The target was the t-SNARE coiled-coil homology domain-containing protein from Thalassospira.

Target sequence: MVDDVSYQLGEIKGLLHGISNNVTELSGKVDGMDSRLRNVEKRAAINGAISGGVISATIAGVIAGFKASTGGV

Starting minibinder sequence: SERRVLEGEVKVIRGELEPLMSRTGYLAERNSELAEIGTPDSMAEIRYNQREIDSLTAQIRYLAGRLEVIRKKLDVIEKEIDALENN

The two are predicted to dock like this:
Amino acid sequence: MVDDVSYQLGEIKGLLHGISNNVTELSGKVDGMDSRLRNVEKRAAINGAISGGVISATIAGVIAGFKASTGGV
Amino acid sequence: SERRVLEGEVKVIRGELEPLMSRTGYLAERNSELAEIGTPDSMAEIRYNQREIDSLTAQIRYLAGRLEVIRKKLDVIEKEIDALENN
Repeated sequence: MVDDVSYQLGEIKGLLHGISNNVTELSGKVDGMDSRLRNVEKRAAINGAISGGVISATIAGVIAGFKASTGGV
Repeated sequence: SERRVLEGEVKVIRGELEPLMSRTGYLAERNSELAEIGTPDSMAEIRYNQREIDSLTAQIRYLAGRLEVIRKKLDVIEKEIDALENN
């Protein structure tokens, strides 16, 4: 009886500790995703502004030209 | 977005787990104390508490299973973010 209770206490502590760590890990994972996504969006905007400011205007012009020449069909 | 839905589910499951884990821990510690007392009445209380611990543990394991499903979904999203970061 006493040995069974001690065994069950240890099992329960292990279960609760494992779940607590898992919840903490998942919460941190979710919190970190917002920051990482914003950093990716910022990096893409900066890269686009440096090399793509001219390219974006050119691409938009090419797309508009394609639509004008093919849209008549 | 899927990320916000999963974030909400983690918060809900955490809120459901917290009282279950607290009660289970309390009953387990109480049973340890009762085992040291060692009377027929204390042994009867241990058996009664054990039924509740079994029920709580089953609920806790169910919720832990739901967290594992969410973790797998978050791992997929994390891989997608990694791909964007490296491109």

All structures and binding outcomes here were computed rather than measured.

The first design made the replacements Q50S+L67N in the starting binder, and predicted affinity turned out lower. On the binder's second helix, L67 had rested against target L26, while Q50 had only grazed target Q8. The variant could not be placed reliably on the target. Putting a polar asparagine against a leucine was the likelier cost, although neither replacement was tried alone. The starting binder remained the incumbent.

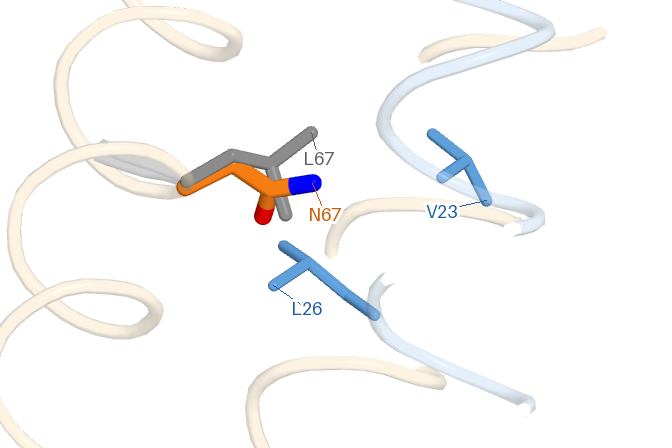
L67N is overlaid on the earlier pose, with the old side chain in gray, the new one in orange, and target V23 and L26 in blue. Each close-up shows one of several predicted models, with close polar atoms joined by dashes; the text follows the consensus of the predictions, so the two can differ.

Owing to M21Q+I81V, the modelled complex weakened, and the pair was dropped. Binder M21, on the first helix, had lain against target L16, I19 and S20, and binder I81, on the second, against target M33 and R36. No dependable pose emerged, but the more polar glutamine and the shorter valine may each have left a greasy patch less well covered.

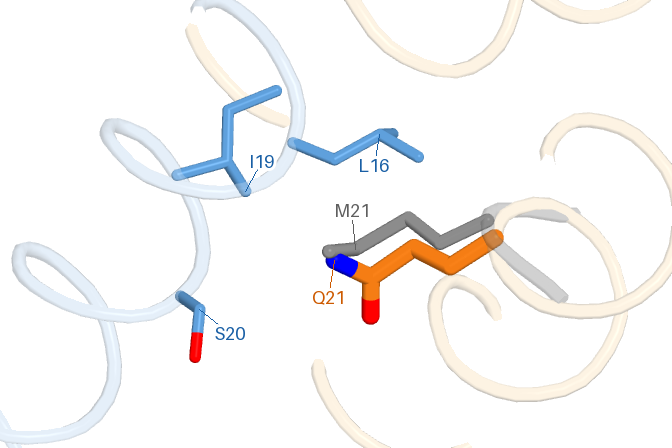
M21Q is overlaid on the earlier pose beside target L16, I19 and S20.

The R14W+E85I design was predicted to reduce affinity and was set aside. In the incumbent, first-helix R14 had touched target V23, while second-helix E85 had met target V40 and formed a salt bridge with target R36. Isoleucine could not supply that charge, and tryptophan may have been too bulky, but the variant's placement was too uncertain to confirm either explanation.

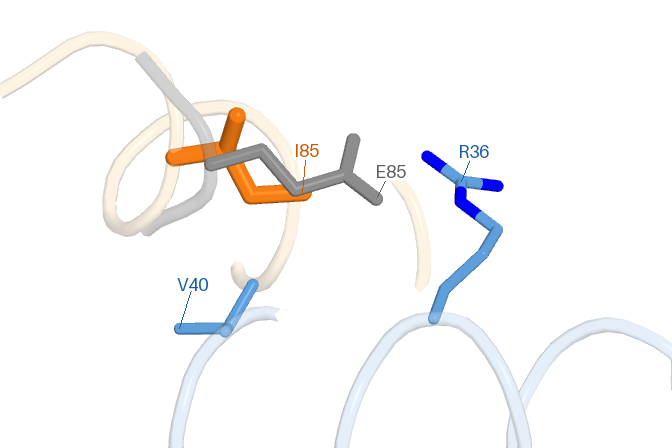
E85I is superimposed on the earlier pose near target R36 and V40.

Predicted affinity following E29K+L74R was lower, so the incumbent stood. Binder E29, on the first helix, had paired with target K13, and binder L74, on the second, had nestled against target V30 and M33. The prediction gave no trustworthy arrangement of the chains. Plausibly, the lysine turned an attraction into a repulsion, the arginine forced a charge into a hydrophobic seam, or both.

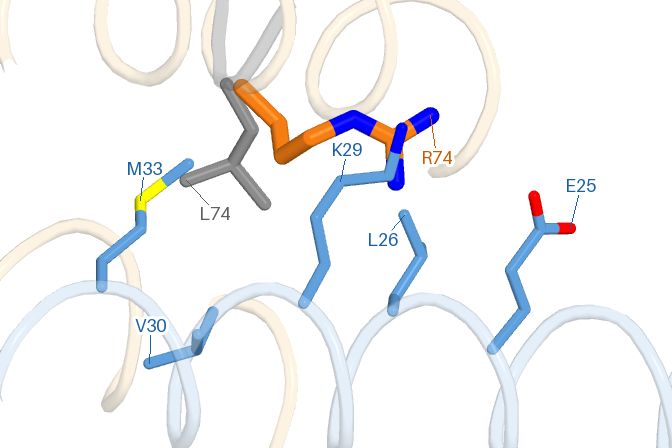
L74R is overlaid on the earlier pose among target L26, K29, V30 and M33.

With D82M, the modelled complex stayed about as strong as before, and the replacement was not kept. Binder D82, near the end of the second helix, had formed a salt bridge with target R36, which the methionine only brushed. That bridge appeared dispensable, perhaps because binder E78 and E85 also paired with the same arginine.

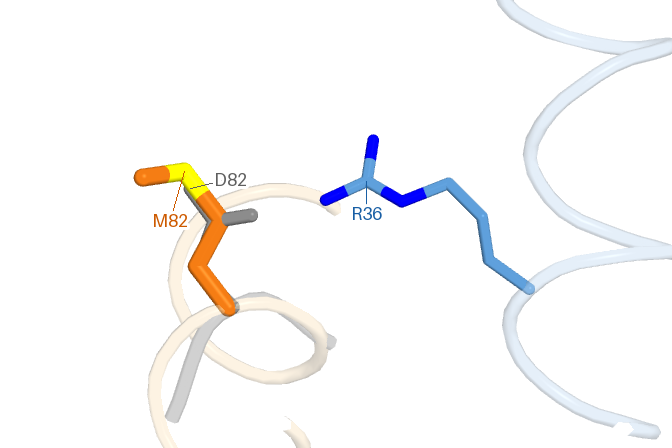
D82M is shown beside target R36, with the old binder laid onto the new pose.

T24L was a strongly affinity-enhancing replacement in the predictions, and this design became the incumbent. The first-helix position lay against target I12 both before and after, so the gain came without a new partner. Leucine probably suited that hydrophobic surface better than a short side chain carrying a hydroxyl. It also favors helices more than β-branched threonine does, which may have steadied the binder.

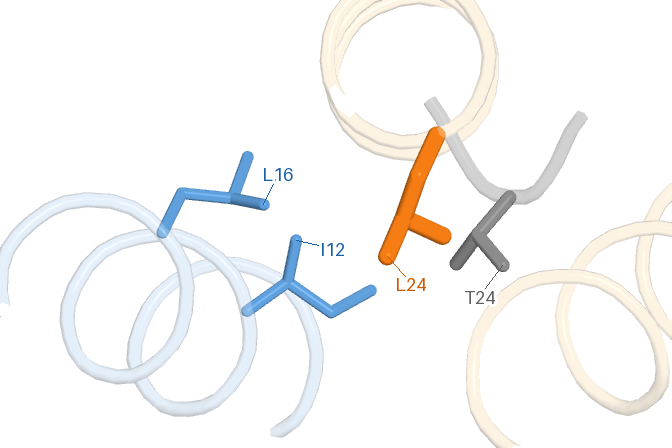
T24L is shown with target I12 and L16.

Following G25L+S32V, added on top of T24L, computed affinity turned out higher. On the binder's first helix, G25 had scarcely reached target L16, and S32 had only skimmed target V5 and L9. Afterwards, binder L25 leaned on target K13 and binder V32 sat against target V5 and L9. Nearby, binder A28 traded target I12 for L9, and binder N31 met target V5. The added nonpolar contact seemed to outweigh the loss of a salt bridge from binder E29 to target K13 and a hydrogen bond from binder R14 to target S27. Both replacements joined the incumbent, their separate contributions unknown.

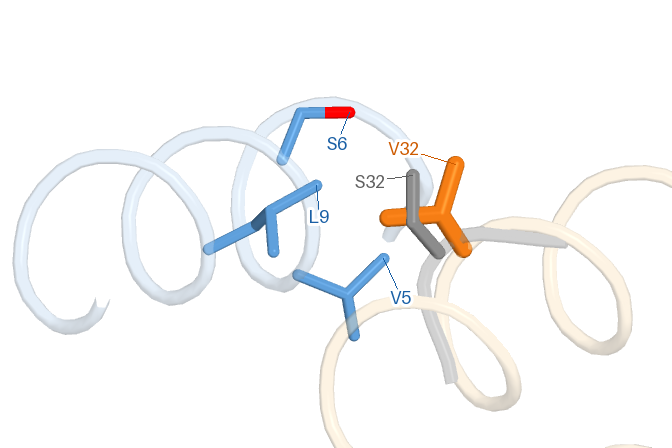
S32V is shown with target V5, S6 and L9, with the old binder laid onto the new pose.

I46L left the predicted strength of the complex about where it was and was not carried forward. Either isomer at this second-helix position made only glancing contact with target V5. A few contacts shifted elsewhere, but a side chain so lightly engaged presumably had little to gain from different branching.

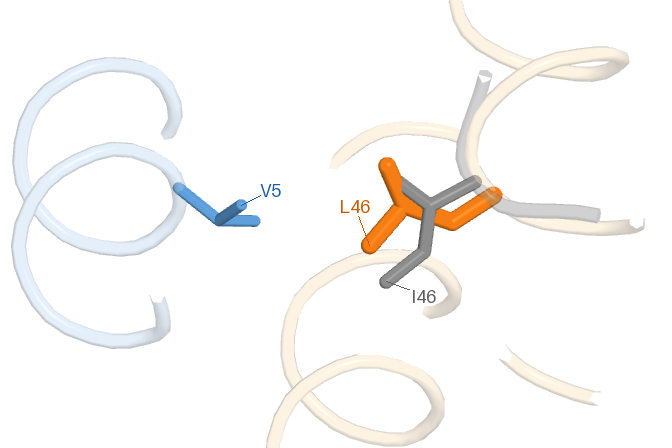
I46L appears beside target V5, with the old binder superimposed on the new pose.

The N31M+R61N design was roughly affinity-neutral in the model, and the incumbent was retained. On the binder's first helix, M31 touched target V5 as the asparagine had. On the second, shortening R61 to asparagine loosened its contact with target L15. Small gains and losses may have cancelled, or neither replacement may have mattered much.

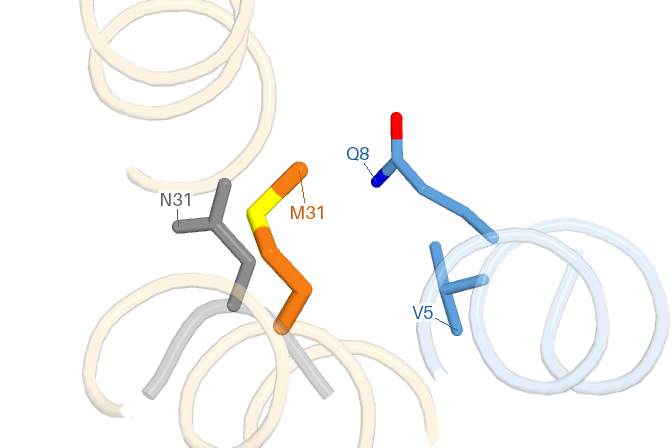
N31M is shown with target V5 and Q8.

Predicted affinity following L24W came out lower, so leucine stayed. Binder L24 had rested on target I12, whereas tryptophan spread across target I12, L15 and L16, and neighboring binder L25 also reached target L16. The wider contact did not explain the decline. Given that leucine outperformed both threonine and tryptophan, the site seemed to prefer a medium-sized aliphatic side chain to a small polar one or a large rigid ring.

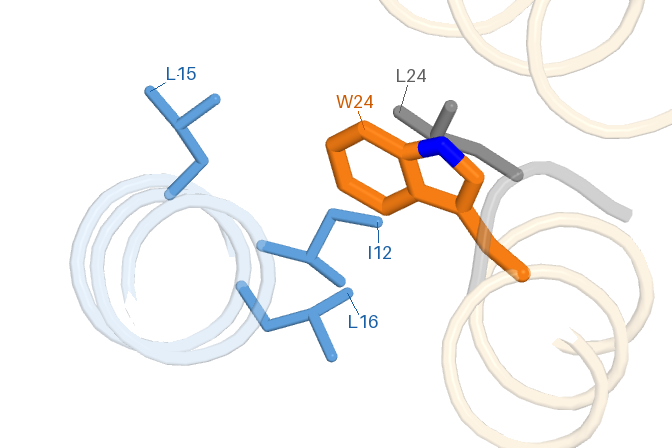
L24W is shown among target I12, L15 and L16.

With M43F+D75N, both on the second helix, the complex was predicted to hold about as before, and neither was adopted. Binder F43 lay against target M1 just as the methionine had. Binder N75 gave up the aspartate's salt bridge to target K29 and barely reached that residue. Binder E78 also paired with this lysine, which may have made the bridge expendable.

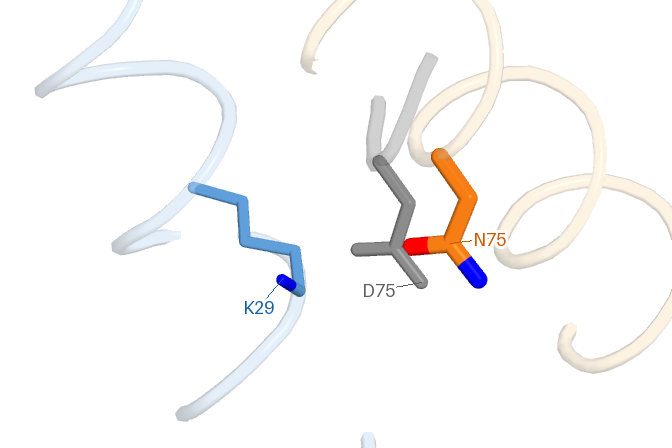
D75N is shown next to target K29.

K73I was an essentially neutral replacement for computed affinity and was left out. Binder K73, on the second helix, had touched target F66. Isoleucine kept that contact and added target V62, while binder I81 gained target L37. Target V62 and F66 lay outside the main helical stretch gripped by the binder, where extra hydrophobic contact may have been worth little.

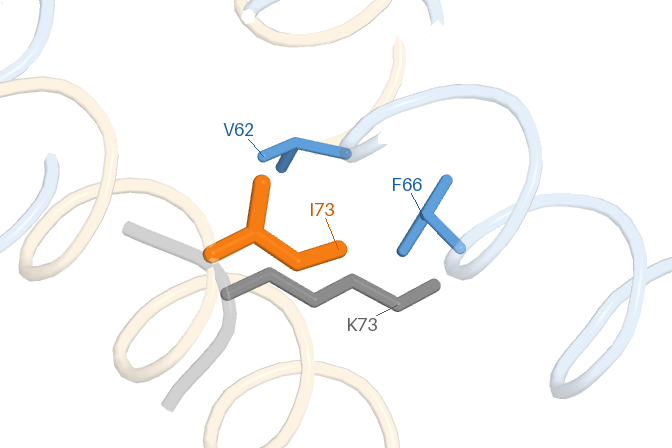
K73I is shown with target V62 and F66.

Following E36I, predicted affinity was about unchanged, and the incumbent stayed. Binder E36, at the end of the first helix, had leaned on target V2, but isoleucine hardly touched it. The more hydrophobic side chain apparently did not get close enough to profit from its nonpolar neighbor.

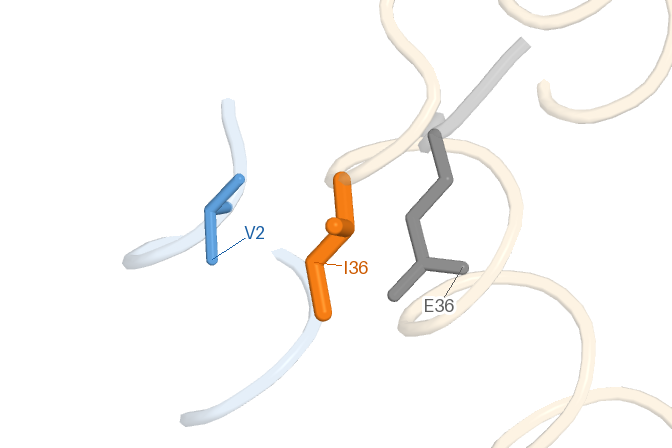
E36I is shown beside target V2.

Owing to E9W+Q50H, the modelled complex weakened, and both were discarded. Binder E9, on the first helix, had no consistent partner, whereas tryptophan reached target F66, K67 and V73. On the second helix, binder H50 preserved the glutamine's hydrogen bond to target Q8. Binder R14 also regained its hydrogen bond to target S27, so the contacts offered no clear cause. Drawing in the target's C-terminal end may have carried a cost, but the histidine could not be ruled out.

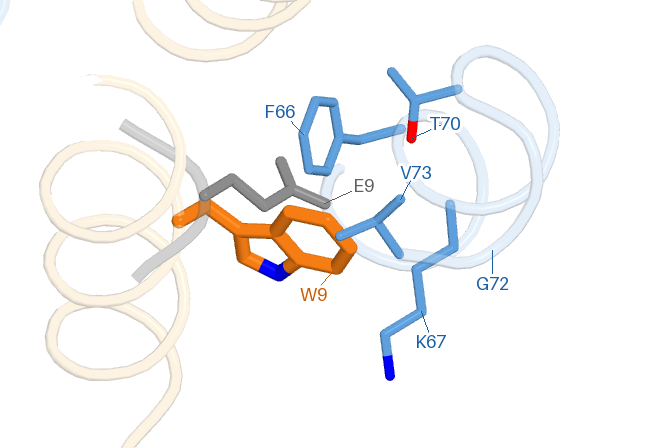
E9W is shown with target F66, K67, T70, G72 and V73.

I60Y was predicted to be an affinity-reducing replacement and was not kept. Binder I60, midway along the second helix, had lightly touched target L15, L16 and I19. Tyrosine pressed more fully on target L15 and I19, but binder M21 and A64 both lost their hold on target I19, even as binder L67 reached it. The ring probably crowded a closely fitted part of the interface and rearranged its neighbors' packing.

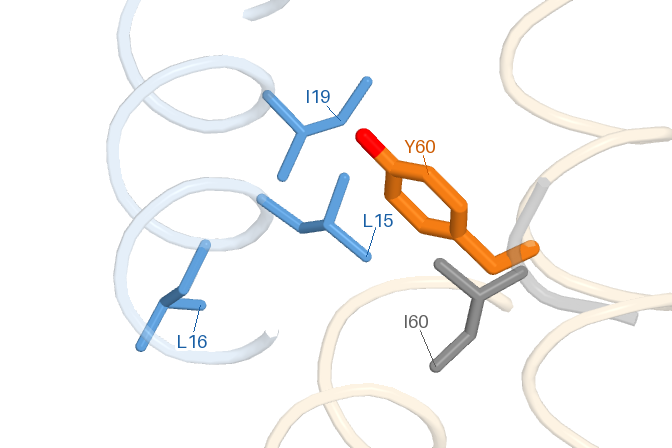
I60Y is shown among target L15, L16 and I19.

Computed affinity following R3V+E7K turned out higher, and both replacements entered the incumbent. Near the start of the first helix, binder R3 had formed a salt bridge with target D34, while binder E7 had sat close to the like charge of target D31. Binder K7 kept the contact with target V30 and bridged to both D31 and D34, and binder V3 settled against target M33, D34 and L37. Binder V10 and L74 also gained contact with target L26. The lysine probably turned repulsion into attraction and took over the arginine's role while valine extended the hydrophobic seam, though neither was tested alone.

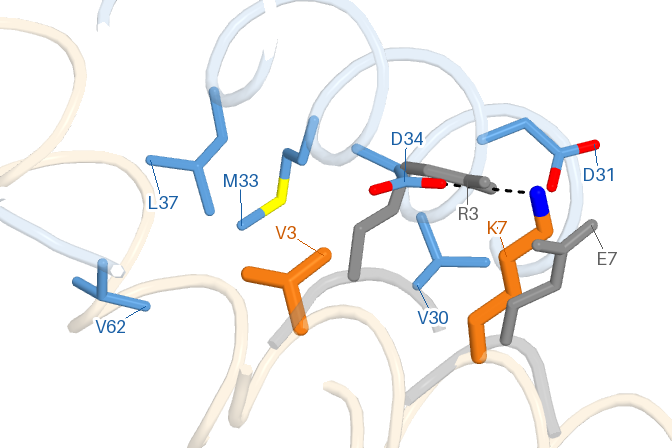
R3V+E7K is shown with target V30, D31, M33, D34 and L37, with the old binder laid onto the new pose.

With Y62F+D82E, both on the second helix, the modelled complex remained about as strong, and the incumbent was unchanged. Neither aromatic residue at binder position 62 had a lasting contact with the target. Binder E82 kept the negative charge but only grazed target R36, losing the salt bridge. As with D82M, this suggested that little depended on that pairing.

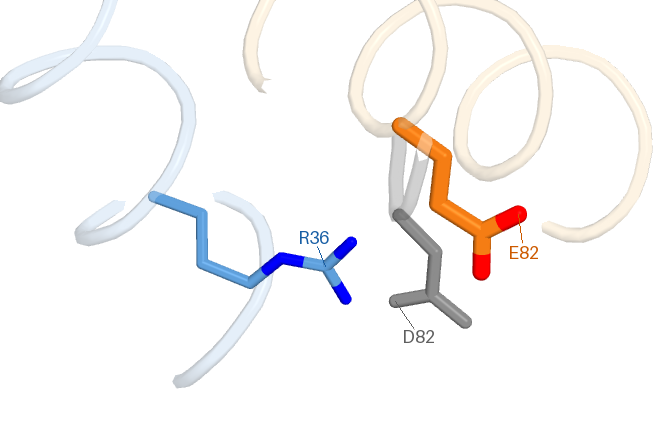
D82E is shown beside target R36.

The best design overall carried R3V+E7K+T24L+G25L+S32V. It had a confidently modelled interface and was predicted to bind far better than the starting binder.

Final sequence: SEVRVLKGEVKVIRGELEPLMSRLLYLAERNVELAEIGTPDSMAEIRYNQREIDSLTAQIRYLAGRLEVIRKKLDVIEKEIDALENN

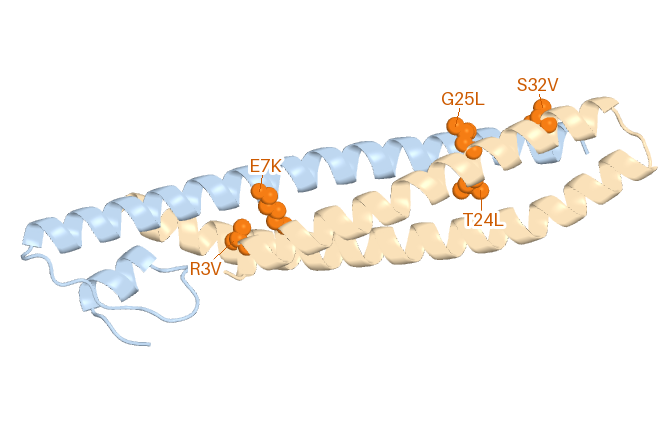
The whole final complex is shown with the target in pale blue, the binder in pale orange and the side chains that differ from the start as orange spheres.

The predictions favored a binder that covered the target helix's long hydrophobic stripe with moderately sized aliphatic side chains. The clearest case was leucine at binder position 24, facing target I12. Leucine at 25 and valine at 32 were favored as a pair, facing target K13, V5 and L9. Binder M21, L67, L74 and I81 continued the seam from target L16 to L37 and seemed best left as they were, although each was replaced only alongside another residue.

Among charged positions, the predictions favored lysine at binder position 7, opposite target D31 and D34, together with valine at 3. Acidic binder E78 and E85 complemented the basic patch at target K29 and R36, while the additional bridges from binder positions 75 and 82 appeared optional. The replacements tried at binder positions 31, 36, 43, 46, 61, 62 and 73 made little difference.

The predictions disfavored large aromatic rings at binder positions 24 and 60 and, less certainly, polar or charged replacements within the hydrophobic seam and a tryptophan at 9 reaching toward the target's tail. A side chain's size and chemical fit appeared to count for more than how much of the target it touched.